# Reading a minibinder interface on triphosphoribosyl-dephospho-CoA synthase

The target was triphosphoribosyl-dephospho-CoA synthase from Corynebacterium. Its binding site spanned several helices and the adjoining loops.

Target sequence: MHNIVKVQQASIGRLATQALLAEVNLPHKPGLVGPDGSRGHQDMDIELMRKSAKVLEPTFSELAEAGKTIELGQELRNEIGKIGRRGEATMMDATGGVNTHRGAIWNVGLLVTAASGLMTREDQPFTAFSIAQRAGSLASIPDSFIDSSPRPGATARKKYKVGGAVSEAASGFPHVIAILQAMGFYAGDFTPSYELQIKGLITCMSSLDDTCILHRGGAEALAFVHKSATDLLVESPPNEGLDVEKLSAFDQHLTNRNLSPGGSADLLAGALFLTSIFGESHANH

Starting binder: SRWEGMSEEEREREKERRRELLALNFPLIKIFMRIYNRIVDYVDEARKAVRDGEEGSERLRELARNYPEFREELGEDLEEFFENLEKYLDLLR

Structure prediction before any mutation:
């Protein structure tokens, strides 16, 4: 019997917000806004990213409530689509029109909805896999009310024939699972160090067809990101964090080319949300 | 200094091992997530097979024969999946 479920449900929106803030505040992220610089971004800085994350807490709380109270199916899919679109509007208003977290609303929002739904269903497993899979089932249901103009991510998906965030979610968030693996989650680490969080980010970048990268730099830029991330993982010494000089060089190359791996950052936030869900469970025993 | 205790040849072998592991890891995760709903026990057994080597690999093959969903989902790619999984597990040892 699990008494932890009541405490976790009351905090899901807060945990999602804290996951976005944890990703924002993670230092030394190649090509991404962080506490150590804006990486040449003209339209955002660390304070705007923090503001954006904080204004989304009501959105994640509404998604958690929808996941709790509505059965998996078309009704739930339509409701979370409406909540997500309102969340995007709130974010855009708070940021003066800057897209800071649209991908995170999608990725983390689906995971929030799925986790909340599984907490109330005692006959189903509650694991990172089951949450990711339920989120994927939800993502696979078409939103009946979406009929908007193409977004940059959708354009990049068509041009480069990649699945993007929709395919990632519908496949059960395999990159979130890969990040968790890299951060030691399956060895029981629910409070990964900054070094492990960077390792998770780089692991994601080594294989993700990141539409943020494709949109700005095309297929050549994506291949560069994949190779650089892979080399970092392969060539760093055992039992140490990633090679600091190689990581800094990678950051400089991305910054100089105006490349930002926003898709990978959003999936890292999703993985950090899952670690916090399971970390709170263990802390409450 | 960072590779202390390894010859240059040993260091290059370890880097190649890591490169092969990365190349296999994500495609295998993708397949497991595609079929997870139908084969929760198989995911648990794959995790255990890392510790059991050849015996674990044979157990995974036998278990998969009891899940027609593998054949339905993977079709002609089924044998390649097991070959890649076995290689991945060998590299982890």
């Amino acid at each position: 019997m699990h008494n932890i479920v009541k405490v976790q449900q009351a905090s899901i929106g807060r945990l999602a917000t804290q996951a976005l803030l944890a990703e924002v505040n993670l230092p030394h992220k190649p090509g991404l806004v962080g506490p150590d610089g804006s990486r040449g971004h003209q339209d955002m800085d660390i304070e705007l990213m923090r503001k954006s994350a904080k204004v989304l807490e009501p959105t994640f709380s509404e998604l958690a409530e929808a996941g709790k109270t509505i059965e998996l199916g078309q009704e739930l899919r339509n409701e979370i689509g409406k909540i997500g679109r309102r969340g995007e509007a709130t974010m855009m208003d708070a940021t003066g029109g800057v897209n800071t977290h649209r991908g995170a609303i999608w990725n983390v929002g689906l995971l929030v909805t799925a986790a909340s739904g599984l907490m109330t269903r005692e006959d189903q497993p509650f694991t990172a896999f089951s949450i990711a899979q339920r989120a994927g089932s939800l993502a696979s249901i078409p939103d009946s009310f979406i009929d908007s103009s193409p977004r940059p991510g959708a354009t990049a998906r068509k041009k480069y024939k990649v699945g993007g965030a929709v395919s990632e979610a519908a496949s059960g968030f395999p990159h979130v699972i890969a990040i968790l693996q890299a951060m030691g989650f399956y060895a029981g680490d629910f409070t990964p160090s900054y070094e492990l969080q960077i390792k998770g980010l780089i692991t994601c970048m080594s294989s993700l067809d990141d539409t943020c990268i494709l949109h700005r730099g095309g297929a050549e830029a994506l291949a560069f990101v994949h190779k650089s991330a892979t080399d970092l993982l392969v060539e760093s010494p055992p039992n140490e964090g990633l090679d600091v000089e190689k990581l800094s060089a990678f950051d400089q190359h991305l910054t100089n080319r105006n490349l930002s791996p926003g898709g990978s950052a959003d999936l890292l936030a999703g993985a950090l949300f899952l670690t916090s869900i399971f970390g709170e469970s263990h802390a409450n025993h | 200094s960072r590779w202390e205790g390894m010859s240059e040849e040993e260091r290059e072998r370890e880097k190649e091992r890591r490169r092969e592991l990365l190349a296999l890891n994500f495609p295998l995760i993708k397949i497991f997530m595609r079929i997870y709903n139908r084969i929760v026990d198989y995911v648990d057994e794959a995790r255990k097979a890392v510790r059991d080597g050849e015996e674990g690999s044979e157990r995974l093959r036998e278990l998969a024969r009891n899940y027609p969903e593998f054949r339905e989902e993977l079709g002609e790619d089924l044998e390649e999946f097991f070959e890649n999984l076995e290689k991945y597990l060998d590299l982890l040892r």

The 93-residue binder laid its first helix across the site, running from target Val234 past Pro174 to Phe129. All mutations below were in the binder, and residues numbered above 93 belong to the target. Every structure, and every gain, loss or tie, was a computational estimate rather than a measurement.

## Along the first helix

For the binder carrying Leu22Met+Arg34Lys+Tyr36Trp, predicted association was on par with the starting design, which remained the running best. Met22 added target Thr230 and Trp36 reached Gln133, but binder Asn37 lost Gln133. Position 34 had no steady partner before or after.

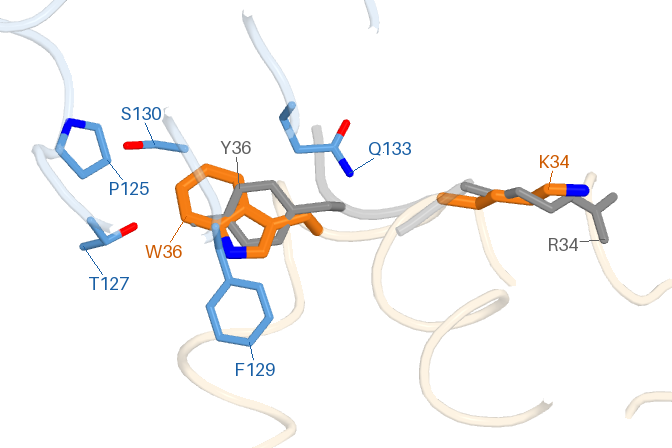
Tyr36Trp+Arg34Lys with target Phe129, Ser130 and Gln133, showing old side chains in gray, new ones in orange and target residues in blue. Throughout, dashed lines are the polar contacts of just the one model drawn; the discussion ignores those that don't recur across predictions.

When Lys15Met+Arg19His+Tyr36His was introduced, the modelled complex was about as tight, and the mutant was set aside. His19 lost the salt bridge to target Asp231, and His36 traded Phe129 and Ser130 for Gln133. New contacts, including a hydrogen bond from binder Tyr88 to Gln181, may have compensated.

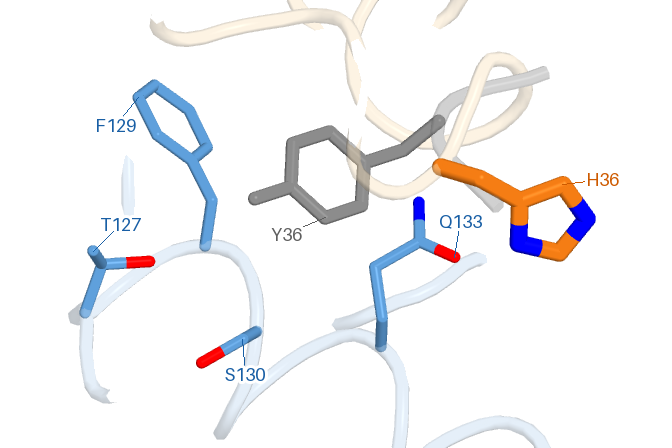
Tyr36His with target Phe129, Ser130 and Gln133.

The Trp3Leu+Phe26Gln+Lys30Trp mutant was assessed next, and its predicted binding was weaker than that of the running best. Trp3 had covered target Glu235 through Pro238, whereas Leu3 reached only Glu235. Gln26 gained hydrogen bonds and Trp30 added Ser171, but binder Met33 left Pro174 and Ile177. Lost nonpolar packing plausibly outweighed the gains.

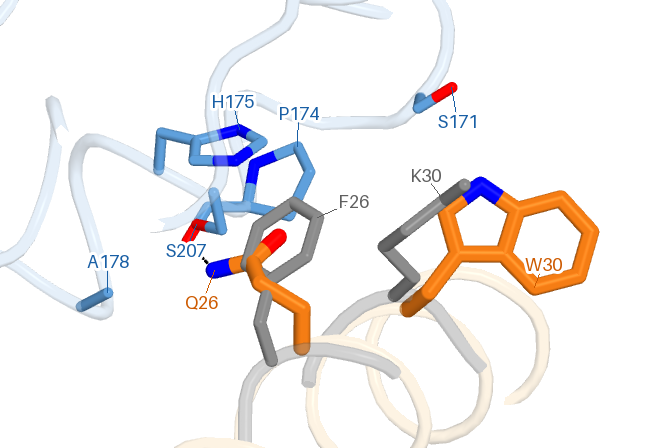
Phe26Gln+Lys30Trp with target Ser171, Pro174 and His175.

Against the target, Arg2Glu+Lys15Glu+Tyr36Leu was predicted to perform far better, and it became the running best. Glu2 left target Pro237, Glu15 sat near the like-charged Glu235, and Leu36 only grazed Gln133. Binder Phe32 now met Phe129, formerly a partner of Tyr36, and Val40 met Gln133. That repacking may have helped, but the contacts did not readily explain so large a gain.

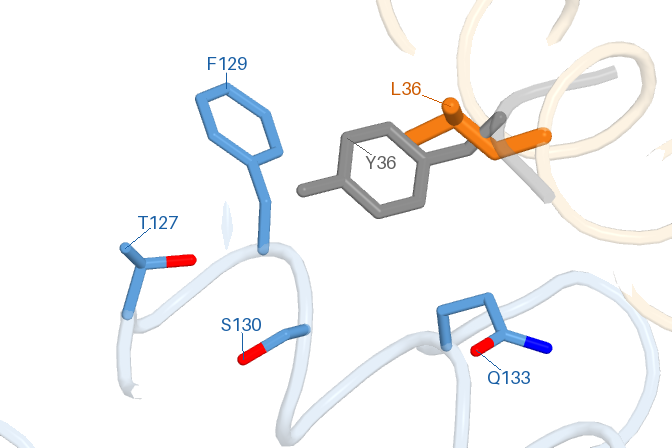
Tyr36Leu with target Phe129, Ser130 and Gln133.

## From target Asp231 to the Pro174 patch

For the binder carrying Trp3Leu+Arg19Ala+Leu22Glu, computed association was strongly disfavored relative to the running best. No reliable bound arrangement emerged. Alanine could not preserve the bridge to target Asp231, and glutamate put a charge where leucine had rested against Thr230 and Leu233, both plausible costs.

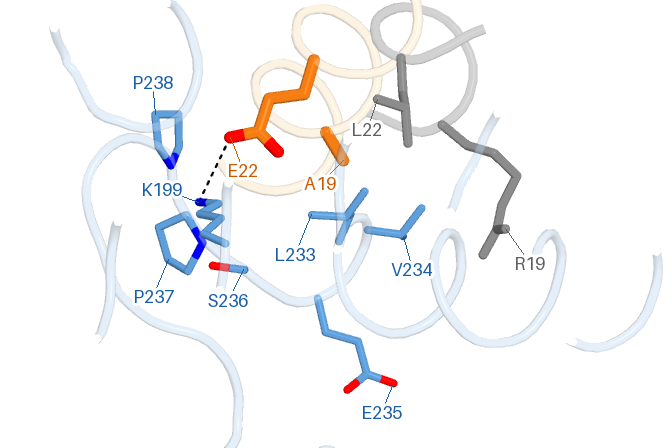
Arg19Ala+Leu22Glu with target Leu233, Val234 and Glu235.

When Arg19Asn+Asn25Thr+Asn37Met was introduced, the predicted complex was far weaker, and its geometry was uncertain. The original residues had bonded to target Asp231, Gln181 and the backbone of Ala170 and Ser171, respectively, so several polar anchors may have disappeared together.

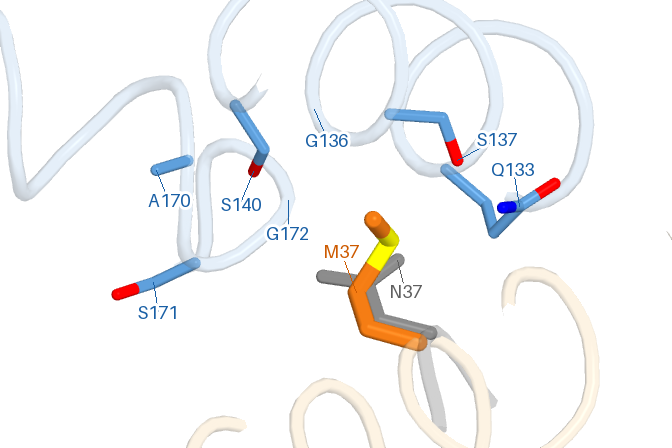
Asn37Met, laid onto the earlier design's pose, with target Gln133, Ala170 and Ser171.

Next came Phe26Leu+Asn37Ser+Glu45Asp, whose predicted binding was stronger, making it the running best. Leu26 kept target Pro174 and His175 while releasing Ser207. Ser37 gave up the backbone hydrogen bonds and just brushed Gln133, and position 45 stayed unengaged. Binder Arg18 gained Pro238, but the contacts offered no clear explanation.

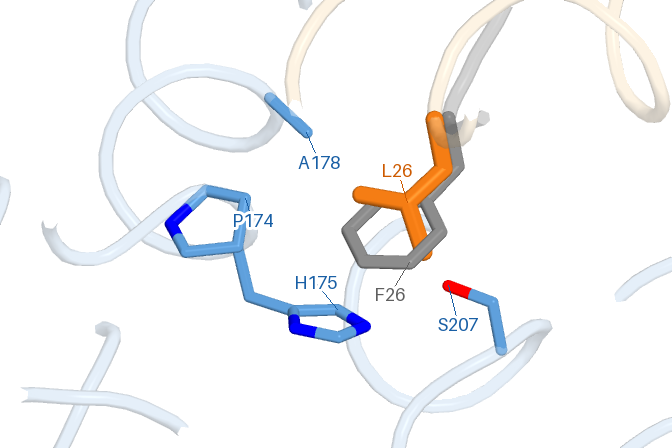
Phe26Leu with target Pro174, His175 and Ser207.

## Around target Phe129 and Gln133

Against the target, Glu15Lys+Leu36Glu+Ser37Ile was predicted to perform far worse than the running best. Lys15 retained the existing packing and Ile37 leaned on target Gln133. Leu36 had by now settled against both Phe129 and Gln133, but Glu36 kept only Gln133, suggesting that a carboxylate suited the aromatic patch poorly.

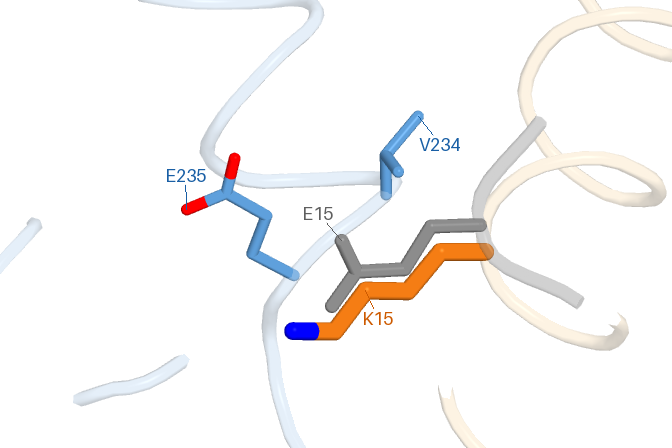
Glu15Lys with target Val234 and Glu235.

For the binder carrying Asp41Asn+Lys48Asn+Arg51Tyr, modelled association was heavily disfavored. Asn41 lost the hydrogen bond to target Ser137, and Asn48 lost a glancing contact with target Leu72. Tyr51 found Phe129 and Tyr186, yet binder Arg18 and Val40 shed contacts, perhaps reflecting a less favorable seating of the helix.

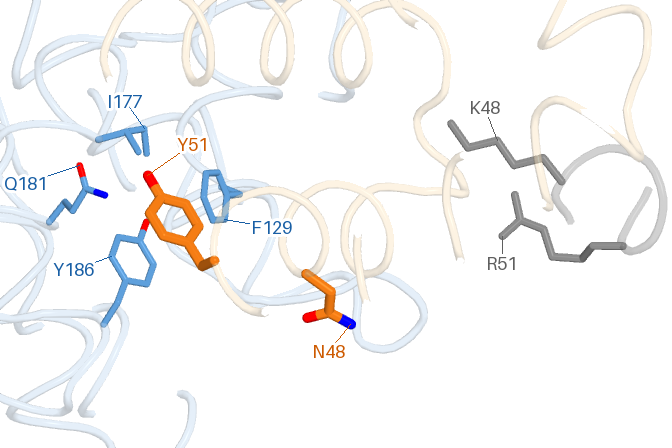
Lys48Asn+Arg51Tyr, with the old binder laid onto the new pose, beside target Phe129 and Tyr186.

When Leu26Tyr+Met33Asn+Arg47Tyr was introduced, the computed complex was much weaker. Met33 had nestled among target Phe129, Ala132, Gln133 and Gly172. Asn33 formed hydrogen bonds but packed only against Phe129. Tyr26 regained Ser207, while Tyr47 forfeited a salt bridge to Asp123. The losses at either 33 or 47 could have mattered.

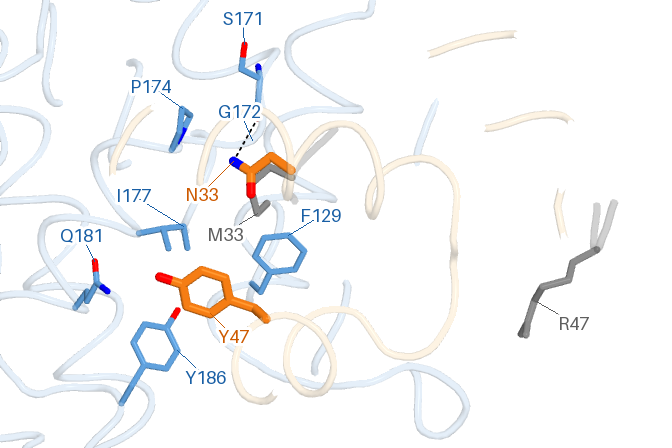
Met33Asn+Arg47Tyr with target Phe129, Ser171, Gly172 and Ile177.

## Beside target Val234

The Glu15Lys+Asp44Glu+Glu72Arg mutant had predicted binding on par with the running best and was not kept. Lys15 removed the like-charge pairing with target Glu235 but lost Val234. Glu44 skimmed Gln124, and binder position 72 remained out of contact. This tie suggested that Glu15Lys had not driven the earlier large drop.

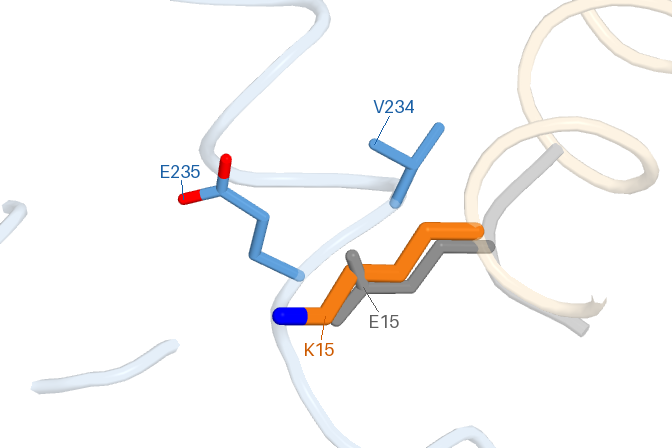
Glu15Lys beside target Val234 and Glu235.

Against the target, Arg19His+Leu26Gly+Phe32Tyr was predicted to perform far worse and could not be placed reliably. Arg19His had been tolerated in an earlier combination, so suspicion fell more on Gly26, which had no side chain to cover target Pro174 and His175, or on the hydroxyl added where Phe32 had met Phe129.

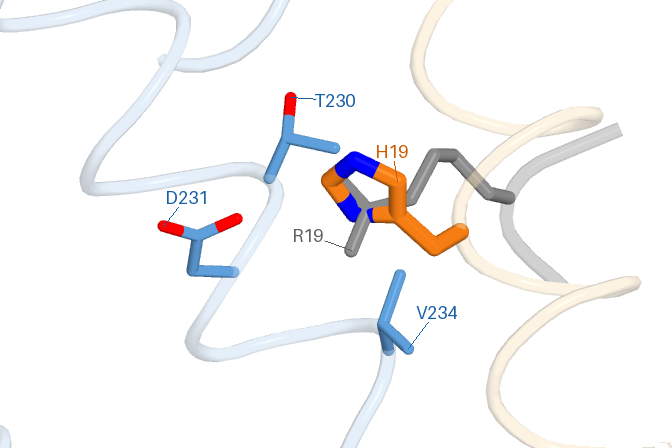
Arg19His with target Thr230, Asp231 and Val234.

For the binder carrying Arg19Asp+Leu22Val+Met33Asn, predicted association was strongly disfavored, with no trustworthy structure to inspect. Asp19 may have repelled target Asp231, the former partner of Arg19, while shorter side chains at 22 and 33 probably sacrificed packing.

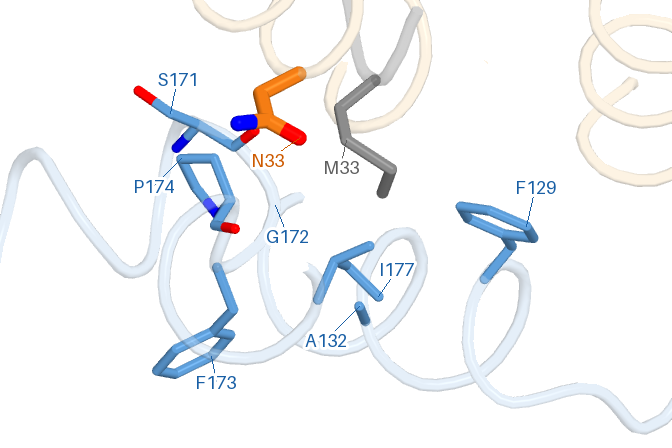
Met33Asn, laid onto the earlier design's pose, with target Phe129, Ala132 and Gly172.

## The helix face and the binder's N-terminal loop

When Glu15Ile+Leu36Tyr+Glu76Arg was introduced, the modelled complex was about as tight, and the running best stood. Ile15 kept target Val234 and Glu235, Tyr36 added Ser130, and position 76 had no steady partner. Tyrosine's uneventful return cautioned against crediting Leu36 alone for the earlier large gain.

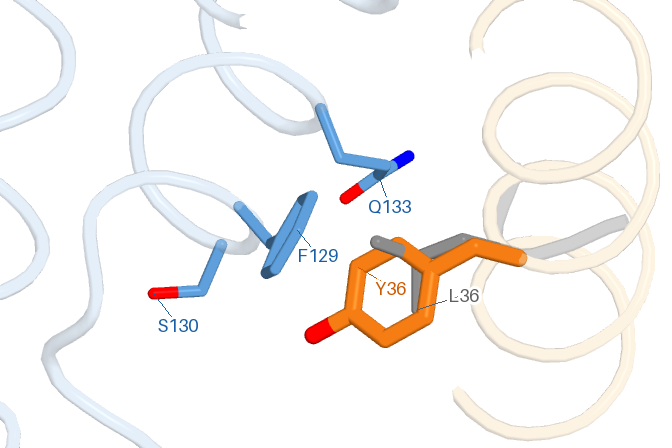
Leu36Tyr with target Phe129, Ser130 and Gln133.

For Trp3Leu+Leu22Phe+Leu26Met, computed binding was far weaker than that of the running best. Leu3 exchanged target Ser236 and Pro237 for Glu235, Phe22 traded Thr230 for Val234, and Met26 lost Pro174. All three remained hydrophobic, so side-chain shape apparently mattered too.

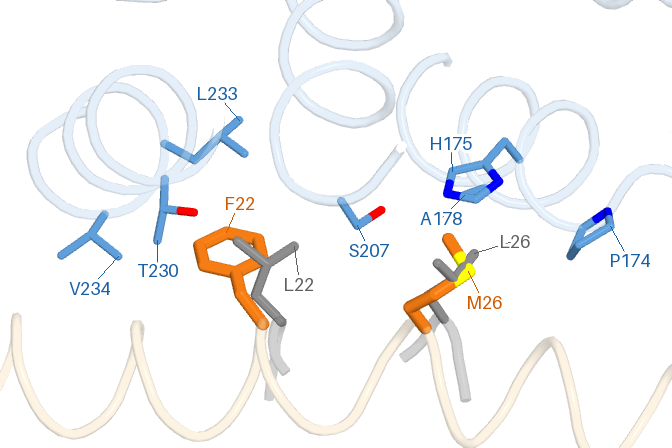
Leu22Phe+Leu26Met with target Pro174, His175, Thr230 and Leu233.

Against the target, Ser1Asp+Leu36Gly+Lys48Pro was predicted to perform worse than the running best. Asp1 lost the hydrogen bond to target Glu240, Gly36 lost Phe129, and Pro48 no longer grazed target Leu72. Glycine and proline both tend to destabilize helices, which may have added to the cost.

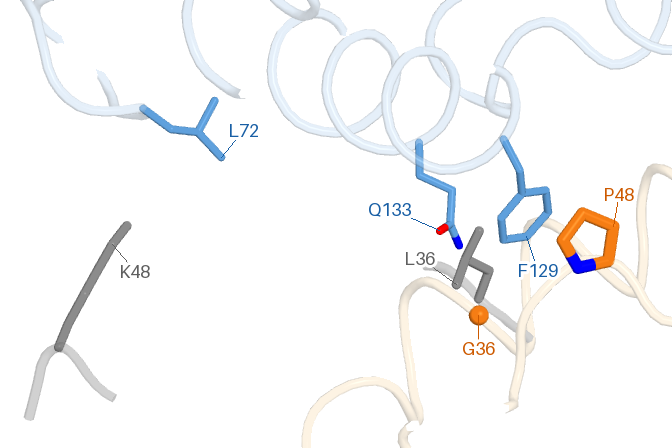
Leu36Gly+Lys48Pro with target Leu72, Phe129 and Gln133.

## The whole interface

The overall best carried Arg2Glu+Lys15Glu+Tyr36Leu and Phe26Leu+Asn37Ser+Glu45Asp. It was predicted to bind far better than the start, with a confidently modelled interface.

Final binder: SEWEGMSEEEREREEERRRELLALNLPLIKIFMRILSRIVDYVDDARKAVRDGEEGSERLRELARNYPEFREELGEDLEEFFENLEKYLDLLR

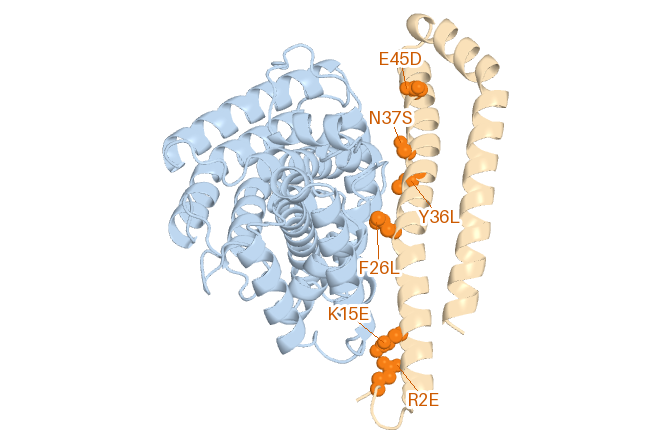
The final complex, with the target in pale blue, the binder in pale orange and side chains that differ from the start as orange spheres.

Because mutations came in groups, preferences at single positions remained inferences. The predictions favored a hydrophobic stripe on the binder: Leu22 against target Leu233, Leu26 and Ile29 against Pro174, and Phe32, Met33 and a leucine or aromatic residue at 36 around Phe129. Bulky Trp3 extended the packing to Pro237.

Around that stripe, the favored design paired binder Arg18 with the target backbone near Val234, Arg19 with Asp231, Asn25 with Gln181, Asp41 with Ser137, and Arg47 with Asp123. Position 15 accepted either charge or a nonpolar side chain.

The predictions disfavored combinations that shrank Trp3 to leucine, put an acid at 19, 22 or 36, made position 33 polar, or introduced glycine or proline into the contacting helix. New hydrogen bonds did not rescue mutants that gave up nonpolar packing.